# Fitting a minibinder to the helices and loop of a four-helix bundle

The site posed a mixed chemical problem: greasy helical side chains lay beside charged groups and a loop with exposed backbone, so a binder had to cover the former without stranding the latter. The target was a four-helix bundle protein from the Bacteroidota/Chlorobiota group, and the binder was a 71-residue helical minibinder. Every structure and binding outcome here was computed, not measured.

Target sequence: MSERNNPVLEKSFAFAVRIVKLYKYMMEEKREFTLAKQVLRSGTSVGANIEEAVGGYTKKDFRAKMSIAYKEVRETKYWLRLLKETEYLSPEQFESLHADAEEIARMLFRIIESSKS

Starting binder sequence: SEEEKKKALEKDILAKAKEALEAIDKDPNILKNEKVKTMVKSIIVLLFASVDGDEAEEKYKRLIDYLEAAQ

The predicted pose of the binder on its target:
Amino acid sequence: MSERNNPVLEKSFAFAVRIVKLYKYMMEEKREFTLAKQVLRSGTSVGANIEEAVGGYTKKDFRAKMSIAYKEVRETKYWLRLLKETEYLSPEQFESLHADAEEIARMLFRIIESSKS
Amino acid sequence: SEEEKKKALEKDILAKAKEALEAIDKDPNILKNEKVKTMVKSIIVLLFASVDGDEAEEKYKRLIDYLEAAQ
């Protein structure tokens, strides 16, 4: 049907907020500082690149920024898996954050593919 | 048909962009509202993702210029 309300901006910002909270949790509760910084950078870069994409002047610039956001969400999913496997995150914490990341990744994939027309 | 659905979607998106531009032309201060900014950004995403051609290009460039001026 119509894509008149595309929530990627709202979802990626909400995700960035959750990633900052994850960062604080890891710093304060788990006293893990190195991986925390990695997931912070990649997870907040998703929304930042989407914001830059809407400021592009051409479809090529738009696609380039959306593609970077897509790569950042895939990197974030890697960090989340690593944190689960090393027991910094419970399975429940992992599933919740990973589901948000997967939703955003699917939105970005569809946006990128549609814009190639 | 899929072609008819695509053209209807494109027409709808262009109409939304036109309405947004008309509202901003009349009163650029509406862009101080964060909800309005978000709506405009969403229209830009839709134009880039779903509409080809010079009309779409003219509209998203104008919307982008307005957002930049409102910062």

## Step 1: Phe48 to Trp, Asp65 to His

Binder Phe48 lay against target Thr58, Lys59 and Phe62, with a backbone hydrogen bond to Lys59, while binder Asp65 hydrogen-bonded to target Tyr57. With both replaced, the starting design remained the better predicted binder. The variant had no reliable pose, and neither substitution could be blamed alone.

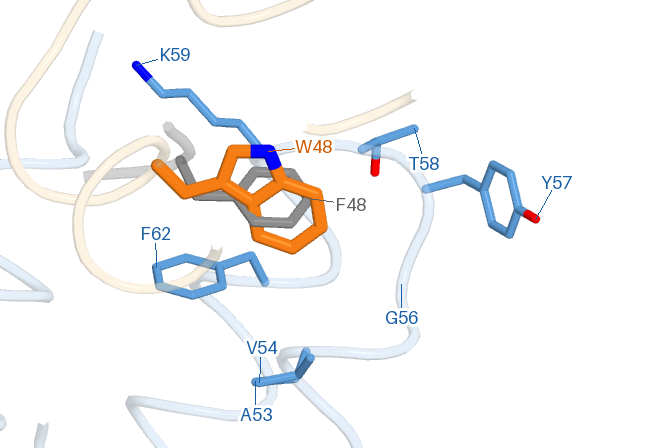
Phe48 to Trp near target Thr58, Lys59 and Phe62, with the old side chain gray, the new one orange and the target blue. Dashes in these pictures mark polar contacts in a single prediction; a bond that most other predictions lack is treated as absent in the text.

## Step 2: Lys41 to Met

Binder Lys41, on helix 3, formed a salt bridge with target Glu51 and touched Val54. Against the running best, the methionine variant ranked far lower for predicted binding. It could not be placed confidently; methionine has similar reach but no charge, so losing the salt bridge probably mattered.

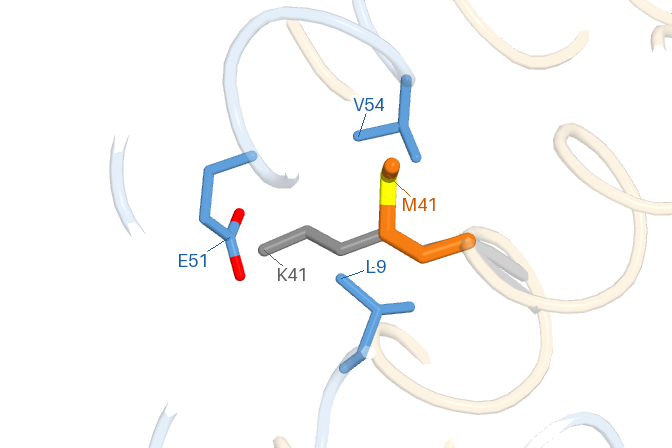
Lys41 to Met, overlaid on the earlier pose, near target Leu9, Glu51 and Val54.

## Step 3: Lys41 to Leu

Leucine replaced the same lysine beside target Glu51 and Val54. Predicted affinity sank far below the running best. Again no dependable pose emerged, suggesting that hydrocarbon alone could not replace the charge pair.

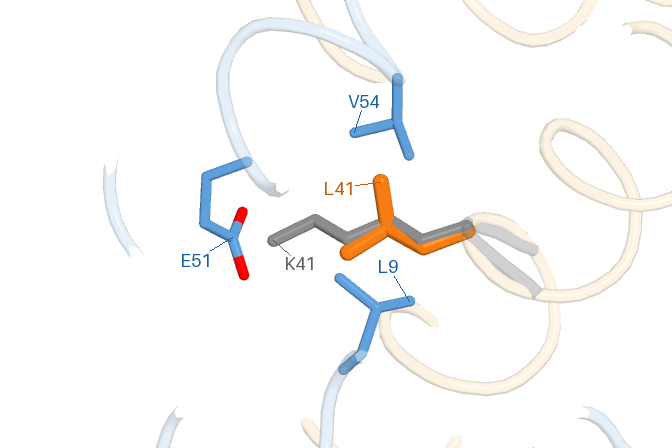
Lys41 to Leu, overlaid on the earlier pose, near target Glu51 and Val54.

## Step 4: Phe48 to Ile

Isoleucine replaced the binder ring resting on target Thr58, Lys59 and Phe62. The variant was expected to bind much more weakly than the running best. Its placement was uncertain, but a short, branched side chain presumably could not cover the same surface.

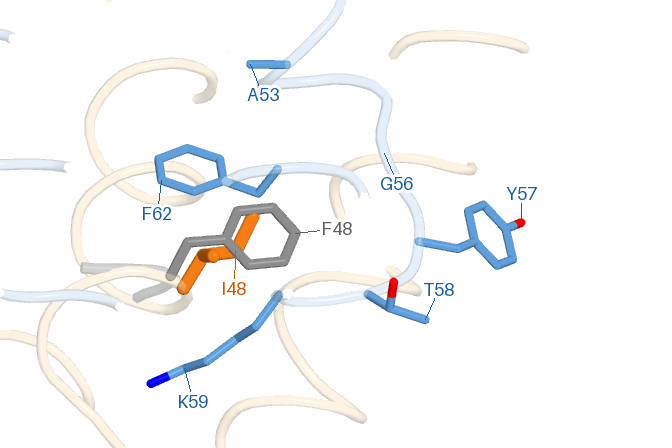
Phe48 to Ile, overlaid on the earlier pose, near target Thr58, Lys59 and Phe62.

## Step 5: Leu9 to Lys

The binder's Leu9, on helix 1, had no consistent target contact at this stage. The computed effect of lysine was strongly unfavorable. No trustworthy pose resulted, and the contacts did not explain the loss; the binder's own helix packing may have suffered.

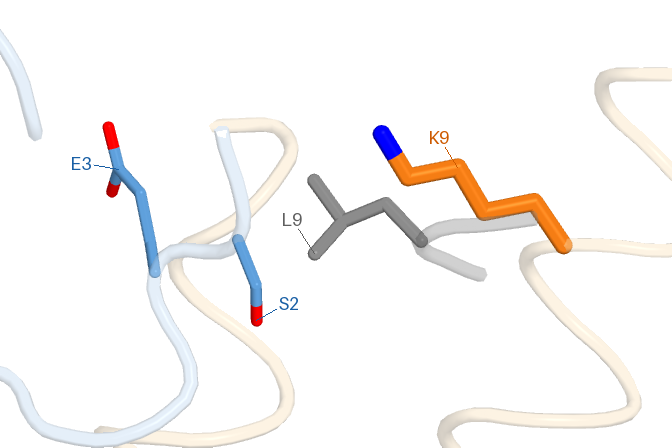
Binder Leu9 to Lys, overlaid on the earlier pose, near target Ser2 and Glu3.

## Step 6: Leu46 to Arg, Ile64 to Val

Binder Leu46 touched target Arg4, and Ile64, on binder helix 4, covered target Gly55 and Tyr57. These substitutions left the running best the better predicted binder by far. Without a settled pose, repulsion from Arg4 and thinner coverage of the loop both remained plausible causes.

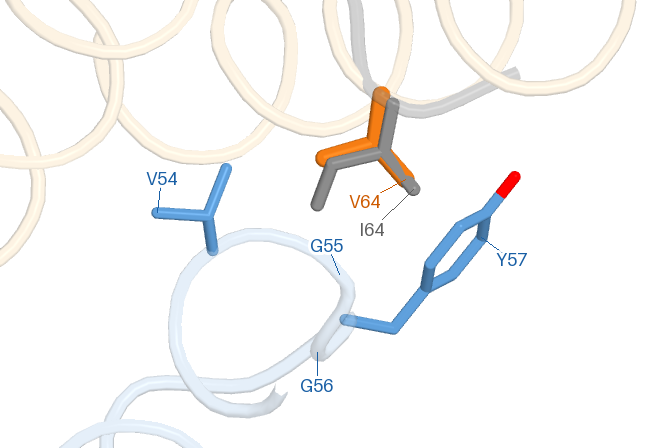
Ile64 to Val near target Gly55 and Tyr57.

## Step 7: Lys41 to Phe, Tyr60 to Gln

Binder Lys41 paired with target Glu51, whereas binder Tyr60 only grazed target Tyr57, Thr58 and Lys59. In the predictions, this variant ranked far below the running best. It lacked a reliable pose, like the other variants without the lysine, although Gln60 may also have contributed.

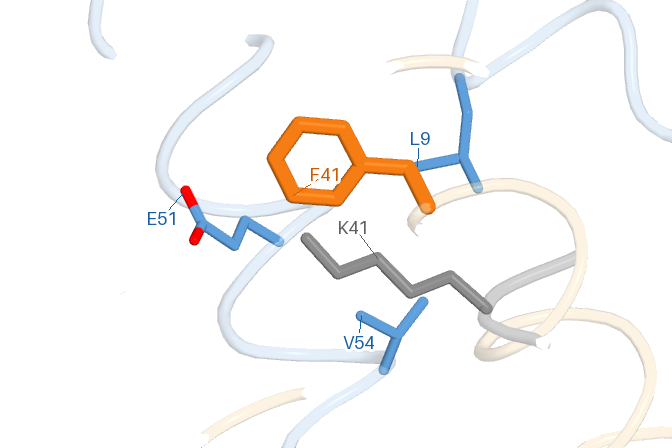
Lys41 to Phe near target Leu9, Glu51 and Val54.

## Step 8: Val45 to Ile

Binder Val45, on helix 3, rested against target Phe62. With isoleucine, predicted affinity rose, and the variant became the running best. Ile45 kept Phe62 and also reached target Leu9, Val54, Met66 and Ile111. One extra carbon apparently filled a hydrophobic hollow that valine had left partly empty.

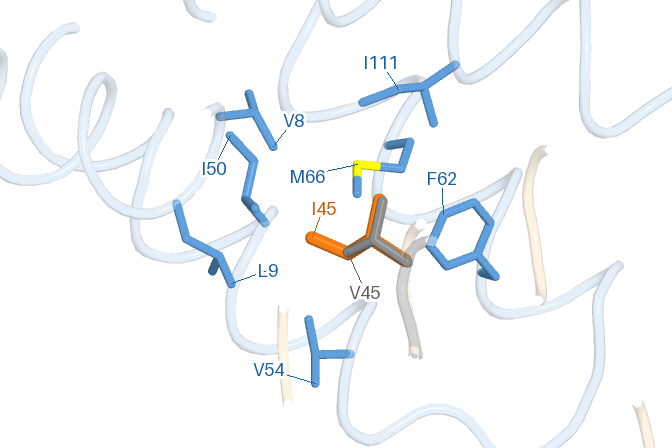
Val45 to Ile among target Leu9, Val54, Phe62, Met66 and Ile111.

## Step 9: Lys61 to Tyr

Binder Lys61, on helix 4, lay against target Tyr57. The tyrosine variant was expected to bind far more weakly than the running best. Its pose was unresolved; perhaps a rigid ring could not settle beside Tyr57 as a flexible chain had.

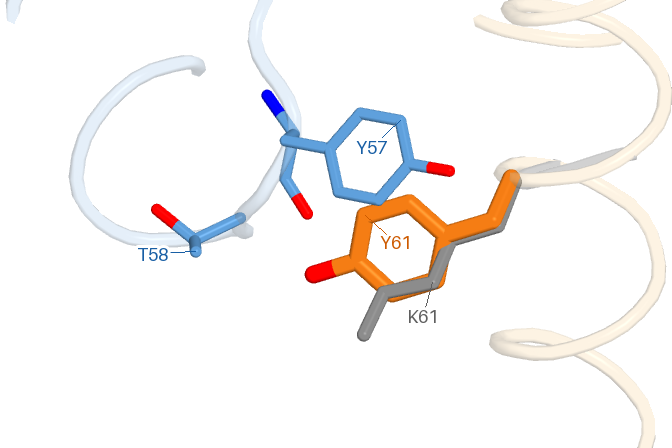
Lys61 to Tyr, overlaid on the earlier pose, near target Tyr57 and Thr58.

## Step 10: Ile44 to Tyr, Lys61 to Trp

Binder Ile44 and Lys61 touched target Val54 and Tyr57, respectively. The modelled effect of replacing both was strongly unfavorable. No convincing pose emerged, and either large ring could have crowded the interface.

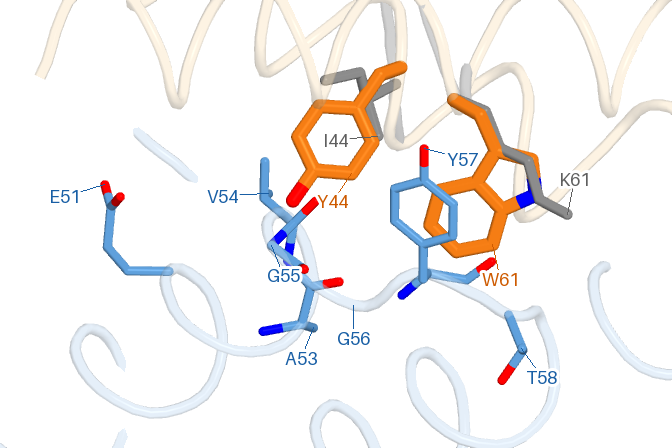
Ile44 to Tyr and Lys61 to Trp, overlaid on the earlier pose, near target Val54 and Tyr57.

## Step 11: Glu68 to Arg

Binder Glu68, on helix 4, made no lasting target contact. With arginine there, the running best was outperformed in predicted binding, and the substitution was carried forward. Arg68 hydrogen-bonded to the target's Gly55 backbone and to Tyr57, and also lay against that tyrosine. Its length and hydrogen-bond donors probably suited the loop better than a carboxylate. Elsewhere, binder Ser42 gained a hydrogen bond to the target's Asn6 backbone, while binder Leu9 lost a contact it had by then made with target Arg4.

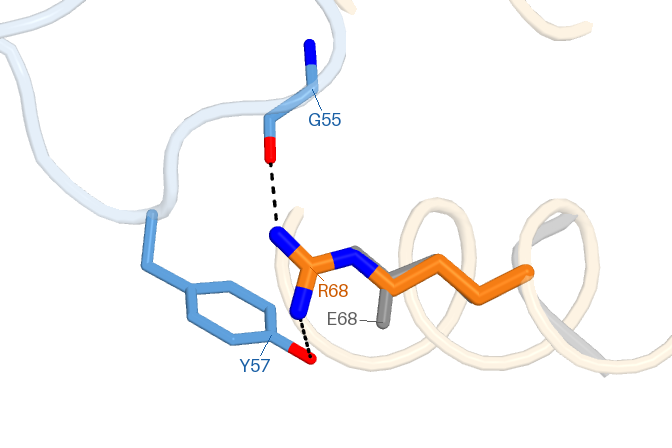
Glu68 to Arg near target Gly55 and Tyr57.

## Step 12: Asp65 to His

Binder Asp65, hydrogen-bonded to target Tyr57, was now replaced on its own. The variant ranked below the running best for predicted binding. His65 merely brushed Tyr57, so the missing hydrogen bond was the likely cost, as it may have been in step 1.

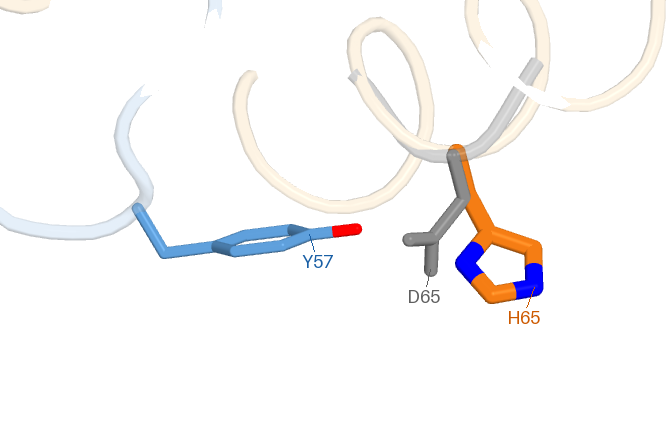
Asp65 to His beside target Tyr57.

## Step 13: Leu46 to Tyr, Tyr60 to Phe

Binder Leu46 now rested on target Asn6, and binder Tyr60 skimmed the target's Tyr57 loop. Computed affinity fell far below the running best. With no secure pose, added bulk at position 46 could not be separated from the lost hydroxyl at 60.

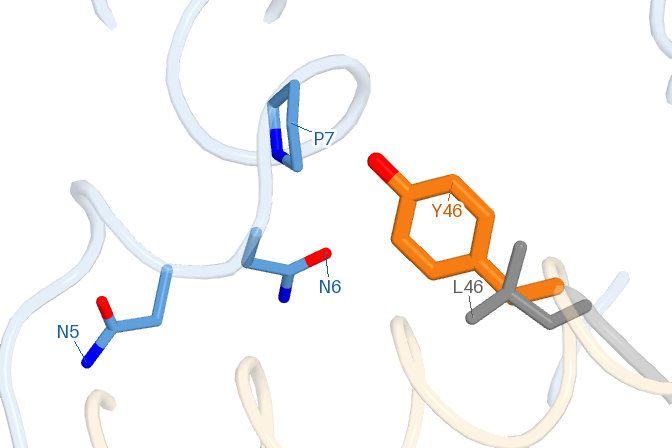
Leu46 to Tyr near target Asn5, Asn6 and Pro7.

## Step 14: Met39 to Ala

Binder Met39, on helix 3, had no regular partner on the target. The alanine variant was expected to bind about as tightly as the running best and was not kept. Ala39 likewise had none, and binder Ser42 lost its bond to target Asn6, suggesting that neither the methionine nor that bond mattered much.

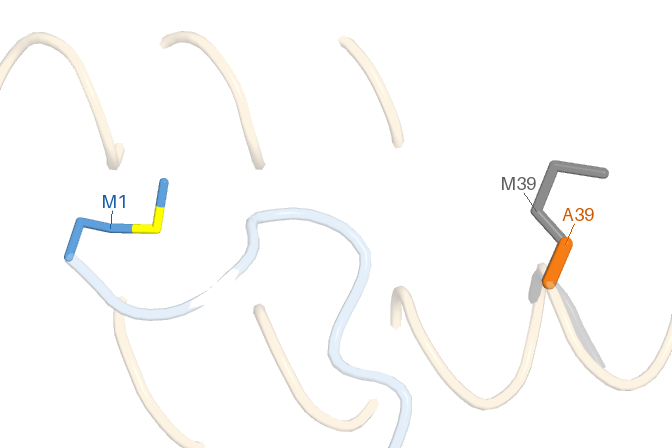
Met39 to Ala near target Met1.

## Step 15: Val51 to Leu, Lys61 to Gln

Val51, in a binder loop, made a backbone hydrogen bond to target Lys59, and binder Lys61 leaned on target Tyr57. The predicted effect was strongly unfavorable. Both new residues kept those contacts, but Tyr57 lost its packing with binder Phe48 and its hydrogen bond with binder Asp65. A looser hold on the tyrosine may explain the drop, whichever substitution caused it.

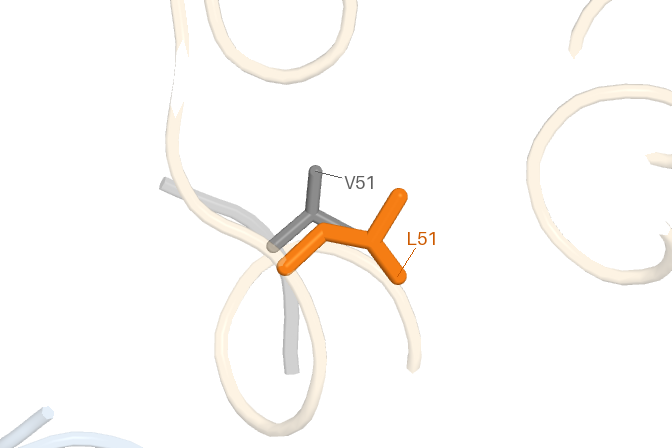
Val51 to Leu, with no target residue close enough to draw.

## Step 16: Ser50 to Tyr, Tyr60 to Val

Binder Ser50, ending helix 3, had no stable target contact, and binder Tyr60 only skirted target Tyr57, Thr58 and Lys59. The variant was predicted to outperform the running best, and both substitutions were kept. Tyr50 met target Ser114, while Val60 grazed Tyr57. Binder Leu9 and Ile64 regained target Arg4 and Gly55, respectively, and binder Ser42 lost its bond to target Asn6. Broader coverage or easier seating against the loop may have helped, but neither substitution was tested alone.

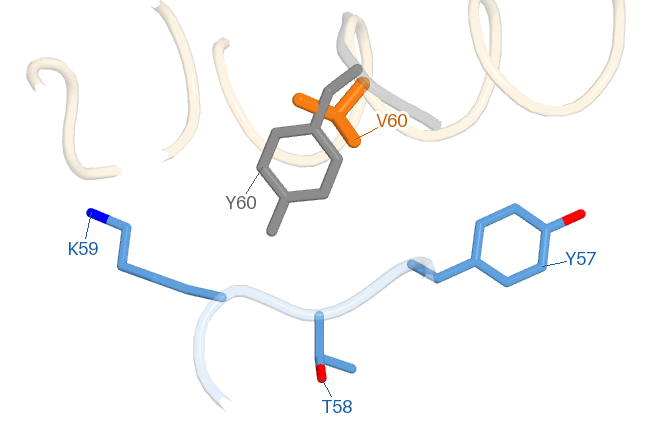
Tyr60 to Val near target Tyr57, Thr58 and Lys59.

## Step 17: Ile24 to Leu

Binder Ile24, on helix 1, sat away from the target. The leucine variant ranked about level for predicted binding, so the running best stood. Leu24 was also out of contact, as seemed natural for a conservative change outside the interface.

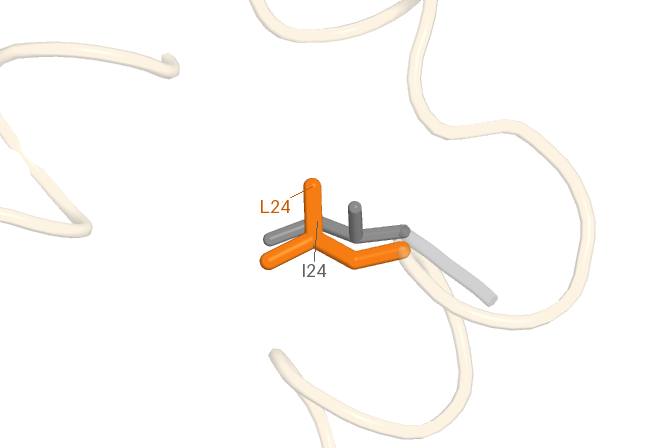
Ile24 to Leu, with no target residue near enough to show.

## Step 18: Phe48 to Ser, Asp65 to Met

Binder Phe48 now covered target Tyr57, Thr58, Lys59 and Phe62, and binder Asp65 touched and hydrogen-bonded to Tyr57. Predicted affinity dropped far below the running best. The variant could not be positioned reliably, plausibly because it gave up both the ring and the polar partner for Tyr57.

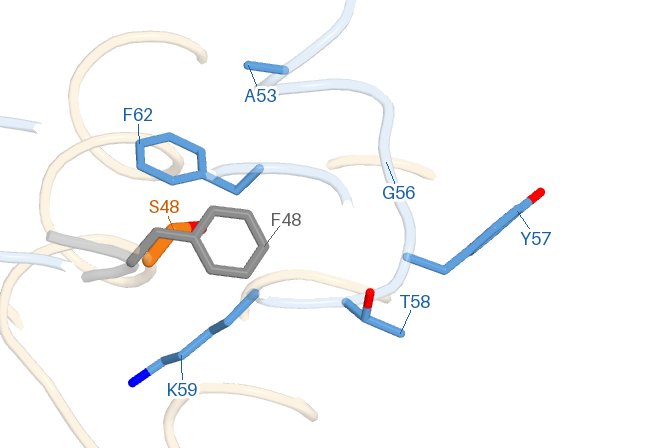
Phe48 to Ser near target Tyr57, Thr58, Lys59 and Phe62.

## Step 19: Ala49 to Thr, Asp52 to Glu

Binder Ala49 touched target Ile111 and shared a backbone hydrogen bond with Ser115, while binder Asp52 formed a salt bridge with target Lys59. The variant was expected to bind about as tightly as the running best and was not adopted. Thr49 preserved alanine's contacts, and Glu52 traded the salt bridge for contact with target Ser117. That bridge was apparently dispensable, or its loss was offset.

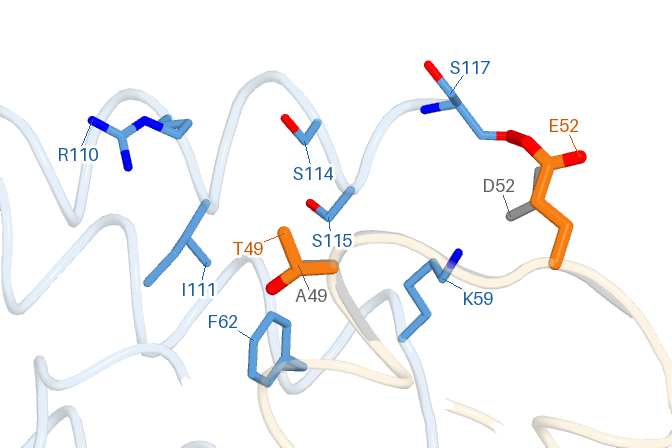
Ala49 to Thr and Asp52 to Glu near target Lys59, Ile111, Ser115 and Ser117.

## What the target asked of a binder

The overall best was the step 16 design, combining Val45 to Ile, Glu68 to Arg, Ser50 to Tyr and Tyr60 to Val. It ranked far above the start for predicted binding, with a confidently modelled interface.

Final binder sequence: SEEEKKKALEKDILAKAKEALEAIDKDPNILKNEKVKTMVKSIIILLFAYVDGDEAEEKVKRLIDYLRAAQ

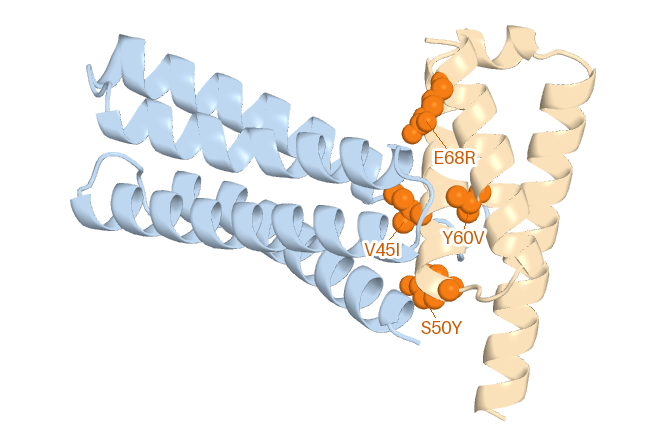
The final complex, with the target pale blue, the binder pale orange and side chains differing from the start as orange spheres.

On binder helix 3, the predictions favored a closely fitted hydrophobic face: isoleucine at 45 for the hollow beside target Phe62, and phenylalanine at 48 across the neighboring loop, supported by Ile44, Leu46 and a small residue at 49. They also favored a positive charge at 41, opposite target Glu51.

On helix 4, they favored surrounding target Tyr57 with the flexible chain of Lys61, the hydrocarbon of Ile64 and hydrogen bonds from Asp65 and Arg68, the last also reaching the target's Gly55 backbone. Binder Tyr50 and Val60 were favored as a pair, while positions 24 and 39 tolerated the changes tried.

The predictions argued against hydrophobic replacements at binder position 41, losing the ring at 48, aromatics at 61, histidine at 65 and lysine at 9. The designs they preferred extended the interface while keeping its central packing and polar partners.